# Shaping an antibody against a 2'-5' RNA ligase

Our target is a 2'-5' RNA ligase from Roseivirga, possibly just one domain of it. The site we are looking at combines a helix with nearby loops and strands.

Target sequence: MISNSSIYYCLIVINPENQICQDIKAIKRSFKLKHGEYGGYGSTAHITLNREFLDGKELKKFINRLKEELSTYYTFDLHLNNYDFFFESNTFFVSIEESSHLANLQRLITTQLKMIKPISYLGRYRFSPHMTIGRTLSHRQFSEAYYEFERQVYSKKFRVNDIAILYSQIGDSHYESLYLPLKNEDWAVVY

Starting antibody Fv: VH: QVQLQQPGAELVKPGASVRLSCKASGYTYRLTVMYWVRQRPGQGLQSIGGIILKNGKTNFNERFKTKATLTVDKSSSIAYLQLNSLTSEDSAVYYCTRSDFPKPGVLGGYWGQGTLVTVSA VL: DIQMTQTTSSLSASLGDRVTISCRASQDVRDELNWYQQKPDGTVKLLIYYTNKLQSGVSSRFSGSGSGTDYSLTIKNLEQEDIATYFCQQTYSQPSTFGGGTKLEIK

Backbone model:
């Protein structure tokens, strides 16, 4: 249960299908065996849409607003397309092919966050869609990832049927997950 | 063979800006980085930041985010360090240095000779 | 930021001697430690990377060792050309940082 007075760190994410999770897990395991411990090894594959610190009252408001907005947002496909790197943070990731549906969903979520009162408006979350394999890599680890993967091919599609809100009370290592479905497409002819 | 060419000296007035160049020769990879390092008189080496030669993306030491701008002319492989609002505290030697692929973790594989910047009225 | 400390700021030794220059990190840098030579004319070159790997074209008189927070550069059979200031650099954490330098003089 979400406590009104508690402070939560919140992540809003898309989870890919199981095969993609397993593909990423295999890469992570191989990389750790070769190059040692690194940031992001322990997390499951996901695409982060936004993040914020919210008290429980505002988190409940956000969840309700987002449920309503997503009820009219149709499901869509994403295409994962090879590997890339953020130099500014030494982040190694799977790239996501440009998608207006993804961009619009991210803007919708950001708009809903602006309509509530966050404890710390992180606000300038710069959305650069990606699926992290490793973050905050050492300079050596980052160079190794670049050398091995910069010319490698990875191509997968998956359907985005829902988003997840992952939240954890400050000082707690445990995350709760809440899944919010998008609208299924109508196959009937519309007049 | 990698070589880095820098001008020897720049004399500038307080409050002005200066743009230092570093011309790289030799092969570059997609993620080859040119780093910039400052050395004030009688002091050690201080990282300013780096720029990927092929795409111009940068990473700055937080202390230099407002003082310095990094750019690159991708076609000529010339990297630039622009220093703004100069004061006497900016008088130093400024080195460019390049990563050494395929050697992971080598940020300073090749060094320019340095440019002496003197800020004087 | 990771602080890199070279407590010996200058060092005198004789031709043919063996010297060791120390470098301490404020936290574990997982062997991501490089050594540089800066000649009196200002020219800088890489000597050692990843603690103990010798850069191409560098004399085997130079060697590196260490782990965790404590690292060393060793120069054996000192020659006149070894007059320089020696800097360590960690590349484990951003921003990369350098030690204060150890100036080597030959008597």
């Amino acid at each position: 249960m979400i406590s009104n007075s508690s402070i939560y760190y919140c992540l809003i994410v898309i989870n890919p299908e199981n095969q993609i999770c397993q593909d990423i897990k295999a890469i992570k395991r191989s990389f750790k065996l070769k190059h040692g411990e690194y940031g992001g090894y322990g997390s499951t594959a996901h695409i982060t849409l936004n993040r914020e610190f919210l008290d429980g009252k505002e988190l409940k408001k956000f969840i309700n607003r987002l449920k309503e907005e997503l009820s009219t947002y149709y499901t869509f496909d994403l295409h994962l397309n090879n590997y890339d790197f953020f130099f500014e943070s030494n982040t190694f990731f799977v790239s996501i092919e440009e998608s207006s549906h993804l961009a619009n969903l991210q803007r919708l979520i950001t708009t809903q966050l602006k309509m509530i009162k966050p404890i710390s408006y992180l606000g300038r979350y710069r959305f650069s869609p990606h699926m992290t394999i490793g973050r905050t890599l050492s300079h050596r680890q980052f160079s190794e990832a670049y050398y091995e993967f910069e010319r490698q091919v990875y191509s997968k599609k998956f359907r985005v049927n829902d988003i997840a809100i992952l939240y954890s009370q400050i000082g707690d290592s445990h995350y709760e997950s809440l899944y919010l479905p998008l609208k299924n497409e109508d196959w009937a002819v519309v007049y | 063979q990698v070589q880095l060419q820098q001008p020897g000296a720049e004399l500038v007035k307080p409050g002005a800006s200066v743009r230092l160049s570093c011309k790289a020769s030799g092969y570059t990879y997609r993620l080859t980085v040119m780093y910039w390092v400052r050395q004030r008189p009688g002091q050690g080496l201080q990282s300013i930041g780096g720029i990927i030669l092929k795409n111009g993306k940068t990473n700055f030491n937080e202390r230099f985010k407002t003082k310095a701008t990094l750019t690159v002319d991708k076609s000529s492989s010339i990297a630039y360090l622009q220093l703004n609002s100069l004061t006497s505290e900016d008088s130093a030697v400024y080195y460019c240095t390049r990563s050494d692929f395929p050697k992971p973790g080598v940020l300073g594989g090749y060094w320019g000779q340095g440019t002496l910047v003197t800020v004087s009225a | 930021d990771i602080q890199m400390t070279q407590t010996t700021s200058s060092l005198s030794a004789s031709l043919g001697d063996r010297v060791t220059i120390s470098c301490r990190a404020s936290q574990d840098v997982r062997d991501e430690l490089n050594w540089y030579q800066q000649k009196p004319d200002g020219t800088v070159k890489l000597l050692i990377y990843y603690t103990n790997k010798l850069q191409s074209g560098v004399s085997s008189r130079f060697s590196g060792s260490g782990s965790g927070t404590d690292y060393s550069l060793t120069i054996k059979n000192l020659e006149q050309e070894d007059i320089a200031t020696y800097f360590c650099q960690q590349t484990y954490s951003q921003p990369s940082t350098f030690g204060g330098g150890t100036k080597l003089e030959i008597k």

Numbering runs sequentially along each chain. Every structure and outcome here is a computed prediction, and real binding may differ.

At the start, VH covers the target's Phe87 and the helix carrying Tyr146, Tyr147 and Glu150, while VL meets Ser138, His139 and Arg140. We compare each round with the working design, the best so far.

## Round 1: VH leucine 107 to isoleucine, VL leucine 33 to valine, VL glutamine 94 to leucine

VH Leu107 and VL Gln94 both lean on the target's His139, and Gln94 hydrogen-bonds to its Asn90. VL Leu33 makes no lasting contact. Where these mutations are made, predicted affinity climbs, and we keep all three.

Ile107 stays against His139, Val33 stays out of contact, and Leu94 trades the hydrogen bond for packing against Ser89, Asn90 and His139. That broader fit may help, though we cannot divide the credit.

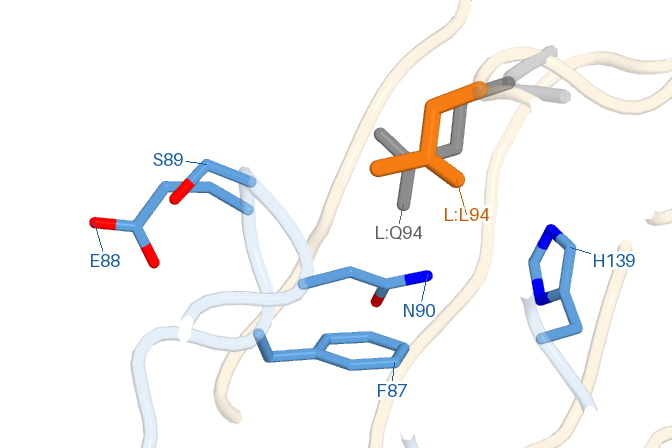
VL glutamine 94 to leucine near Ser89, Asn90 and His139, with the old side chain gray, the new one orange and target residues blue. Only one of the repeated predictions is pictured each time, with dashes for its possible hydrogen bonds; the text follows the consensus of the predictions, so the two can differ.

## Round 2: VL arginine 30 to glutamate, VL tyrosine 92 to glutamine

VL Arg30 rests against the target's Glu37, and VL Tyr92 against its Ser138. Predicted affinity is badly compromised, so the working design stands.

No reliable pose emerges. Placing an acid beside Glu37 could cause repulsion, and losing the ring could loosen the packing.

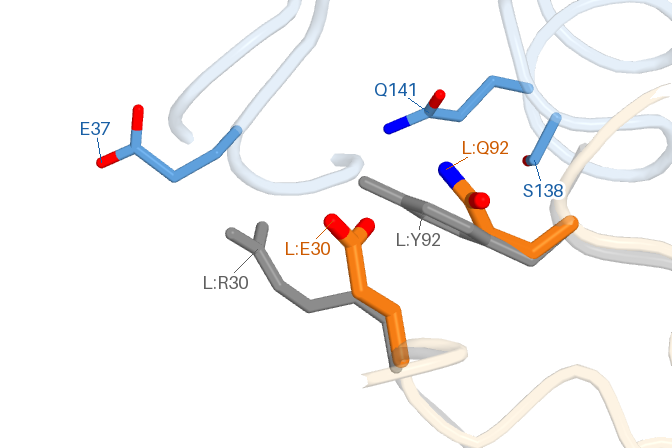
VL arginine 30 to glutamate and tyrosine 92 to glutamine, overlaid on the earlier pose near Glu37 and Ser138.

## Round 3: VH arginine 30 to glutamine, VL serine 96 to asparagine

VH Arg30 lies against the target's Tyr146 and forms a salt bridge with Glu150, despite nearby Arg151. VL Ser96 grazes the target's His139. For predicted binding, this pair is strongly detrimental, and we drop it.

The antibody cannot be placed with confidence. Neutral glutamine cannot form the salt bridge, which makes it our first suspect.

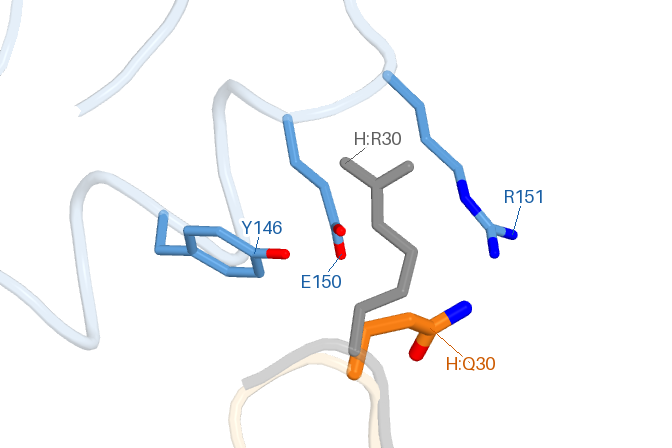
VH arginine 30 to glutamine, overlaid on the earlier pose near Tyr146, Glu150 and Arg151.

## Round 4: VH valine 33 to isoleucine

VH Val33 sits against the target's Phe87. Consider this single mutation, which tends to improve modelled binding. It joins the working design.

Ile33 keeps that contact, and VH Lys57 gains a salt bridge with the target's Asp84. The extra carbon plausibly fits the aromatic ring more snugly.

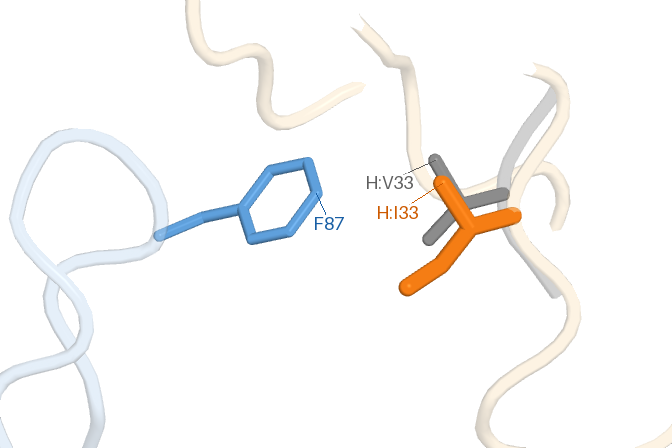
VH valine 33 to isoleucine beside Phe87.

## Round 5: VH arginine 30 to threonine, VH phenylalanine 101 to arginine

VH Arg30 now pairs with the target's Glu150, touches Tyr147 and Arg151, and hydrogen-bonds to the Tyr147 backbone. VH Phe101 also meets Tyr147. As a result of these mutations, much predicted affinity is lost, and we keep neither.

The pose becomes uncertain. Removing the salt bridge or swapping a ring for a charge could each be responsible.

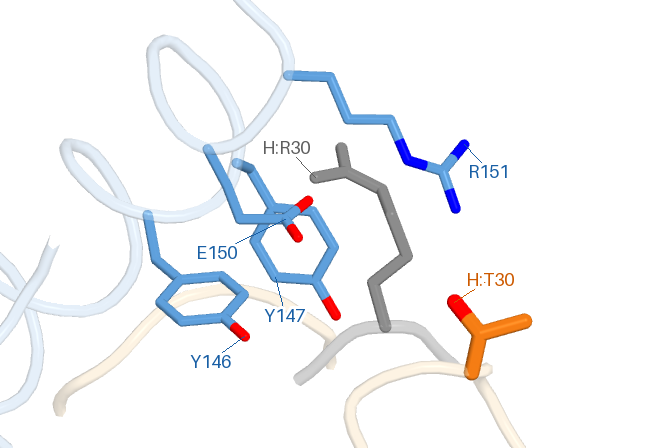
VH arginine 30 to threonine, overlaid on the earlier pose near Tyr147, Glu150 and Arg151.

## Round 6: VH tyrosine 29 to phenylalanine, VH asparagine 55 to isoleucine, VL tyrosine 92 to leucine

VH Tyr29 and Asn55 brush the target's Tyr147 and Tyr146, respectively, while VL Tyr92 rests against its Ser138. When these mutations are applied, binding is expected to weaken sharply, so we set them aside.

We get no dependable pose. Replacing Tyr92 has again accompanied a large loss, but never on its own.

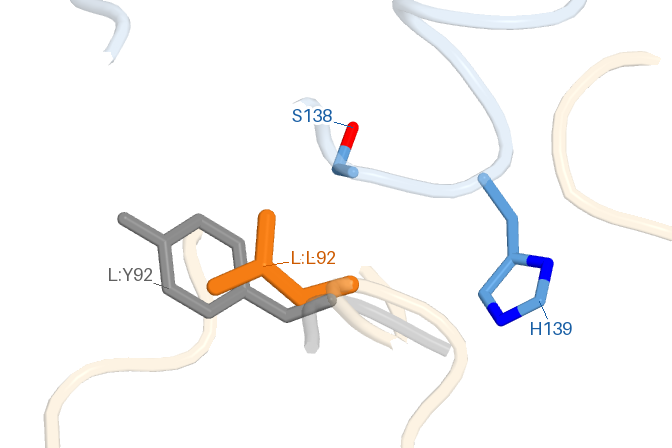
VL tyrosine 92 to leucine, overlaid on the earlier pose near Ser138 and His139.

## Round 7: VH serine 99 to valine, VH glycine 109 to valine

Both positions lie in the third VH binding loop, and neither holds a contact with the target. Where both become valine, predicted affinity climbs, and we carry them forward.

The valines stay out of contact too, but their neighbors shift. VH Pro104 gains the target's Tyr147, against which VH Arg30 and Leu31 stop packing. VH Phe101 gains Ser143, and VH Lys57 hydrogen-bonds to the Phe85 backbone. Perhaps the branched side chains steady the loop.

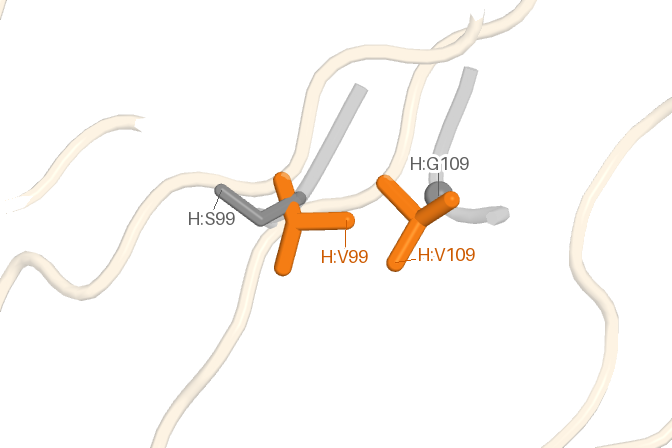
VH serine 99 to valine and glycine 109 to valine, with no target residue close enough to draw.

## Round 8: VH proline 104 to methionine

VH Pro104 nestles against the target's Tyr147. Predicted affinity is severely compromised, so proline stays.

Met104 holds no contact. VH Lys103 takes over at Tyr147, but VH Gly105 loses its backbone hydrogen bond to the target's Glu144. Proline's rigid ring probably sets the loop's shape.

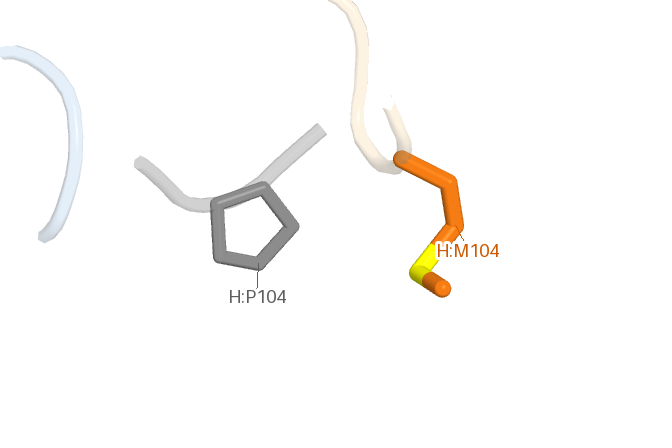
VH proline 104 to methionine, with the old binder overlaid on the new pose and no target residue close enough to draw.

## Round 9: VH tyrosine 29 to serine, VH arginine 30 to threonine, VL leucine 94 to tyrosine

VH Tyr29 is now out of contact, VH Arg30 still pairs with the target's Glu150, and VL Leu94 covers its Ser89 and Asn90. For predicted binding, this trio is highly detrimental, and we discard it.

No trustworthy pose results. Losing Arg30 is a recurring suspect, although the other mutations may contribute.

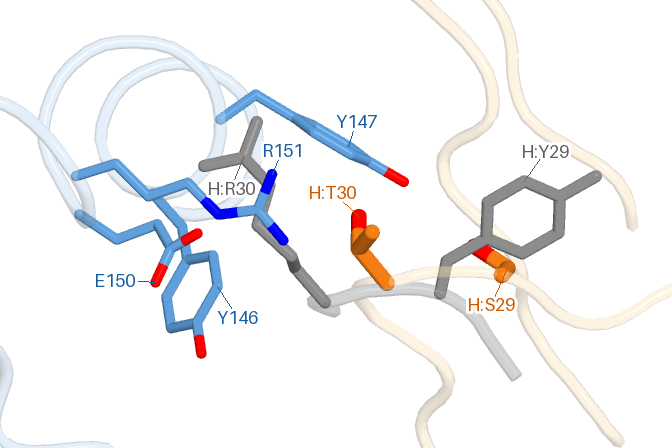
VH arginine 30 to threonine and tyrosine 29 to serine near Tyr147, Glu150 and Arg151.

## Round 10: VL serine 96 to asparagine

VL Ser96 only skims the target's His139. Consider this mutation alone, which tends to leave modelled binding about the same. We keep serine.

Asn96 is just as peripheral, though VH Phe101 gains contact with His139. This tolerance suggests that losing VH Arg30 drove the result in round 3.

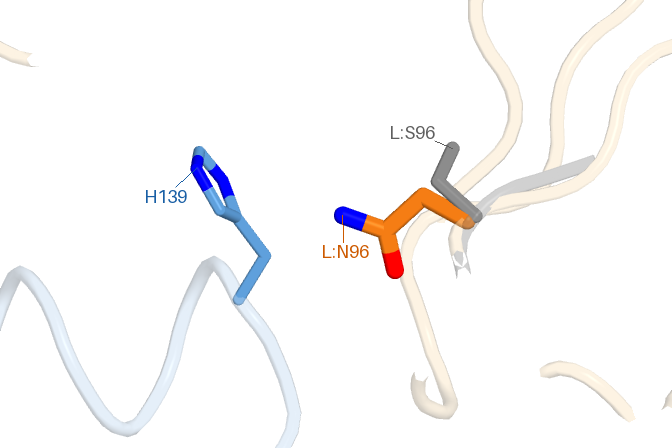
VL serine 96 to asparagine beside His139.

## Round 11: VH phenylalanine 101 to tyrosine, VH proline 104 to arginine

VH Phe101 touches the target's Ser143, and VH Pro104 its Tyr147. As a result of this pair, a great deal of predicted affinity is lost, and the working design holds.

Tyr101 keeps Ser143 and adds a backbone hydrogen bond with Tyr147, but Arg104 finds no partner. Backbone hydrogen bonds vanish from VH Gly105 to Glu144 and from VL Thr91 to His139. The echo of round 8 points toward the missing proline.

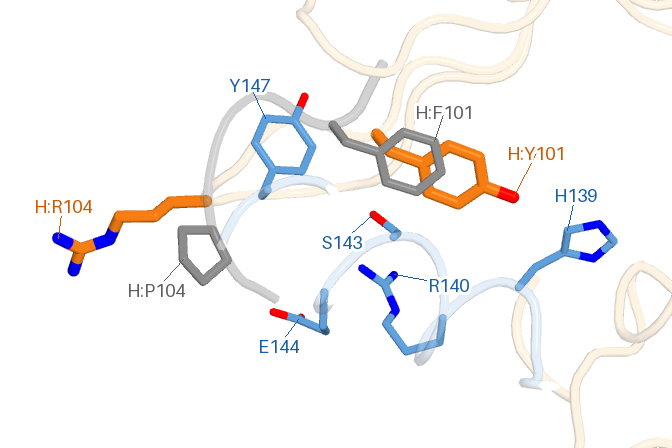
VH phenylalanine 101 to tyrosine and proline 104 to arginine near Ser143, Glu144 and Tyr147.

## Round 12: VH isoleucine 51 to threonine, VL threonine 91 to valine, VL leucine 94 to isoleucine

VH Ile51 grazes the target's Phe87. VL Thr91 presses against His139, with a hydrogen bond between their backbones, and VL Leu94 covers Ser89 and Asn90. When these mutations are applied, predicted binding persists roughly unchanged, and we adopt none.

Thr51 remains marginal, Ile94 keeps only Asn90, and Val91 preserves threonine's contacts. VL Glu32 and Tyr92 add hydrogen bonds to the His139 backbone. Threonine's hydroxyl looks dispensable.

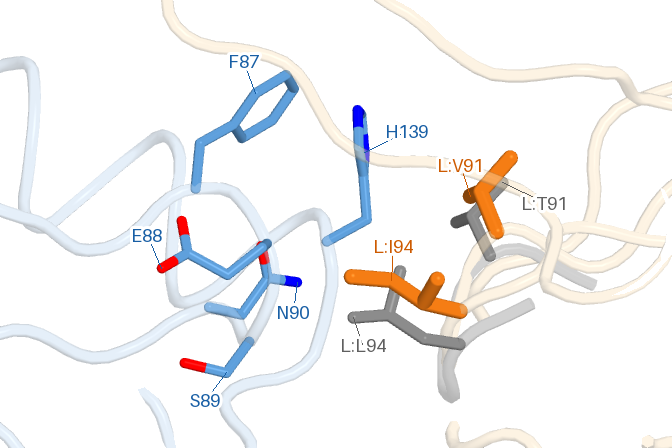
VL leucine 94 to isoleucine and threonine 91 to valine near Ser89, Asn90 and His139.

## Round 13: VL threonine 91 to serine

VL Thr91 holds the target's His139 through both packing and backbone. Where serine replaces it, predicted affinity falls steeply, so threonine stays.

Ser91 keeps those contacts, so they don't explain the drop. Nearby, VL Tyr92 leaves the target's Ser138, and VL Glu32 swaps its hydrogen bond to the Arg140 backbone for a salt bridge. Since valine was tolerated, a branched side chain may brace this region.

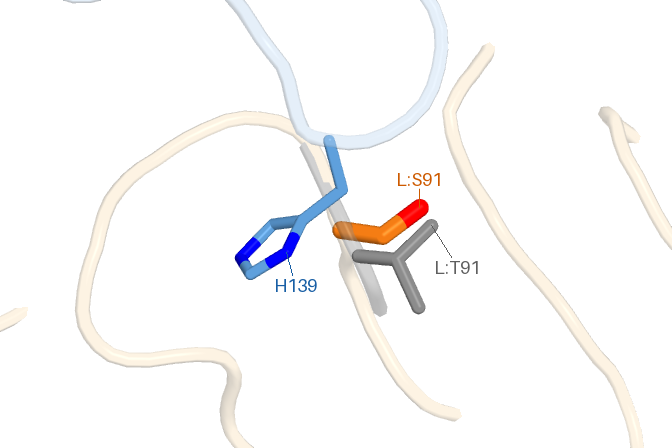
VL threonine 91 to serine beside His139.

## Round 14: VH isoleucine 52 to glycine, VH proline 104 to phenylalanine, VL threonine 91 to glutamine

These residues meet the target's Phe87, Tyr147 and His139, respectively. Predicted affinity is heavily compromised, and we take none forward.

The pose is unresolved. Lost nonpolar packing, lost loop rigidity and lost branching are all plausible causes.

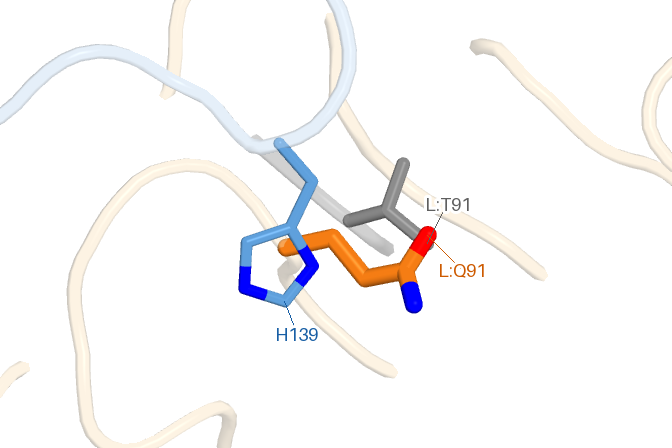
VL threonine 91 to glutamine beside His139.

## Round 15: VH arginine 30 to tyrosine

VH Arg30 pairs with the target's Glu150, hydrogen-bonds to the Tyr147 backbone and lies against Arg151. For predicted binding, this mutation is very detrimental, so arginine remains.

Again there is no credible pose, and now position 30 is isolated. Glutamine, threonine and tyrosine all lack the positive charge, which is probably what Glu150 needs.

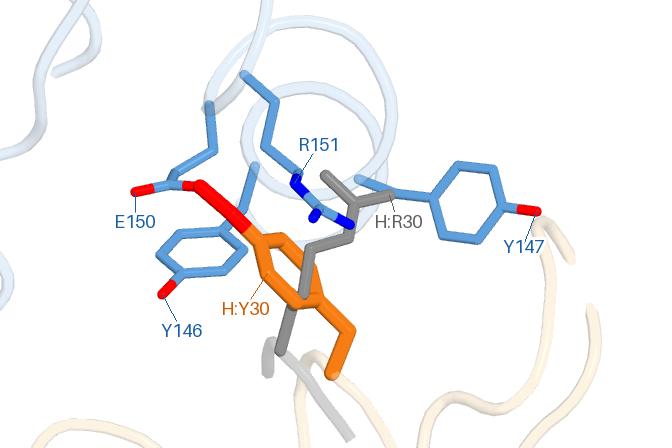
VH arginine 30 to tyrosine near Tyr147, Glu150 and Arg151.

## Round 16: VH lysine 103 to phenylalanine, VL leucine 94 to histidine

VH Lys103 brushes the target's Tyr147, and VL Leu94 covers its Ser89 and Asn90. Consider this pair, which tends to leave modelled binding much as it was. The working design is unchanged.

Phe103 stays peripheral, and His94 merely grazes the target's His139. Leucine's packing therefore seems less essential than round 1 might suggest.

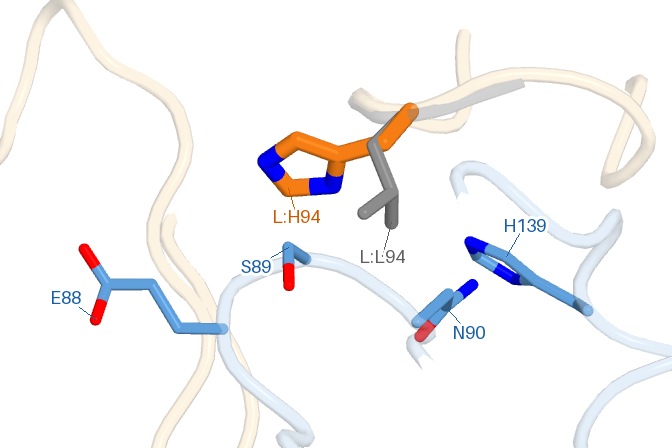
VL leucine 94 to histidine near Ser89, Asn90 and His139.

## Round 17: VL arginine 30 to threonine, VL serine 96 to lysine

VL Arg30 hydrogen-bonds to the backbone of the target's Glu37, and VL Ser96 skims its His139. As a result of these mutations, predicted affinity is lost, and we keep neither.

Thr30 no longer reaches the target, while Lys96 packs against His139 and hydrogen-bonds to it. The new contacts may not repay the lost one, or lysine's charge may itself be costly here.

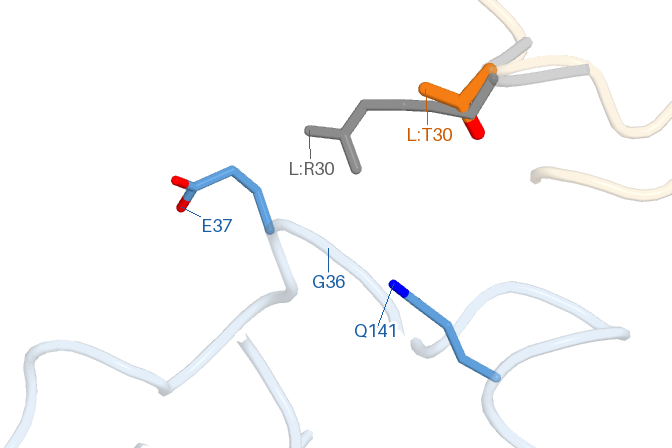
VL arginine 30 to threonine near Gly36, Glu37 and Gln141.

## The resulting design

Our best design comes from round 7, with a confidently modelled interface and far better predicted binding than the start. It carries VH Ile33, Val99, Ile107 and Val109, plus VL Val33 and Leu94.

Its sequence: VH: QVQLQQPGAELVKPGASVRLSCKASGYTYRLTIMYWVRQRPGQGLQSIGGIILKNGKTNFNERFKTKATLTVDKSSSIAYLQLNSLTSEDSAVYYCTRVDFPKPGVIGVYWGQGTLVTVSA VL: DIQMTQTTSSLSASLGDRVTISCRASQDVRDEVNWYQQKPDGTVKLLIYYTNKLQSGVSSRFSGSGSGTDYSLTIKNLEQEDIATYFCQQTYSLPSTFGGGTKLEIK

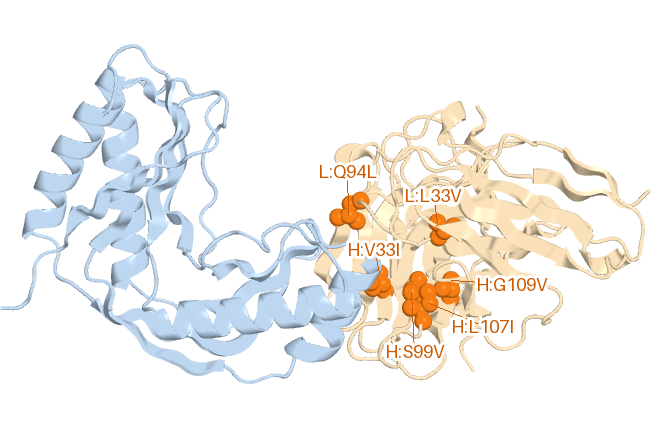
The whole final complex, with the target pale blue, the binder pale orange and side chains that differ from the start as orange spheres.

## What this target wants

Along the target's helix, the predictions favor arginine at VH 30 facing Glu150, and proline at VH 104 against Tyr147. Valines at VH 99 and 109 are favored as a pair, apparently as loop support. Around the target's Phe87, the model prefers isoleucine to valine at VH 33, flanked by VH Ile52, with VH Lys57 reaching Asp84.

At the target's His139, the predictions favor a small branched side chain at VL 91, either threonine or valine. VL Glu32 hydrogen-bonds to neighboring Ser138 and Arg140. VL Tyr92 and Arg30 look worth keeping, though neither was changed alone, while VL 94 and VH 103 appear more forgiving.

Above all, the predictions argue against removing the charge at VH 30, replacing the proline at VH 104, or trimming VL 91 to serine.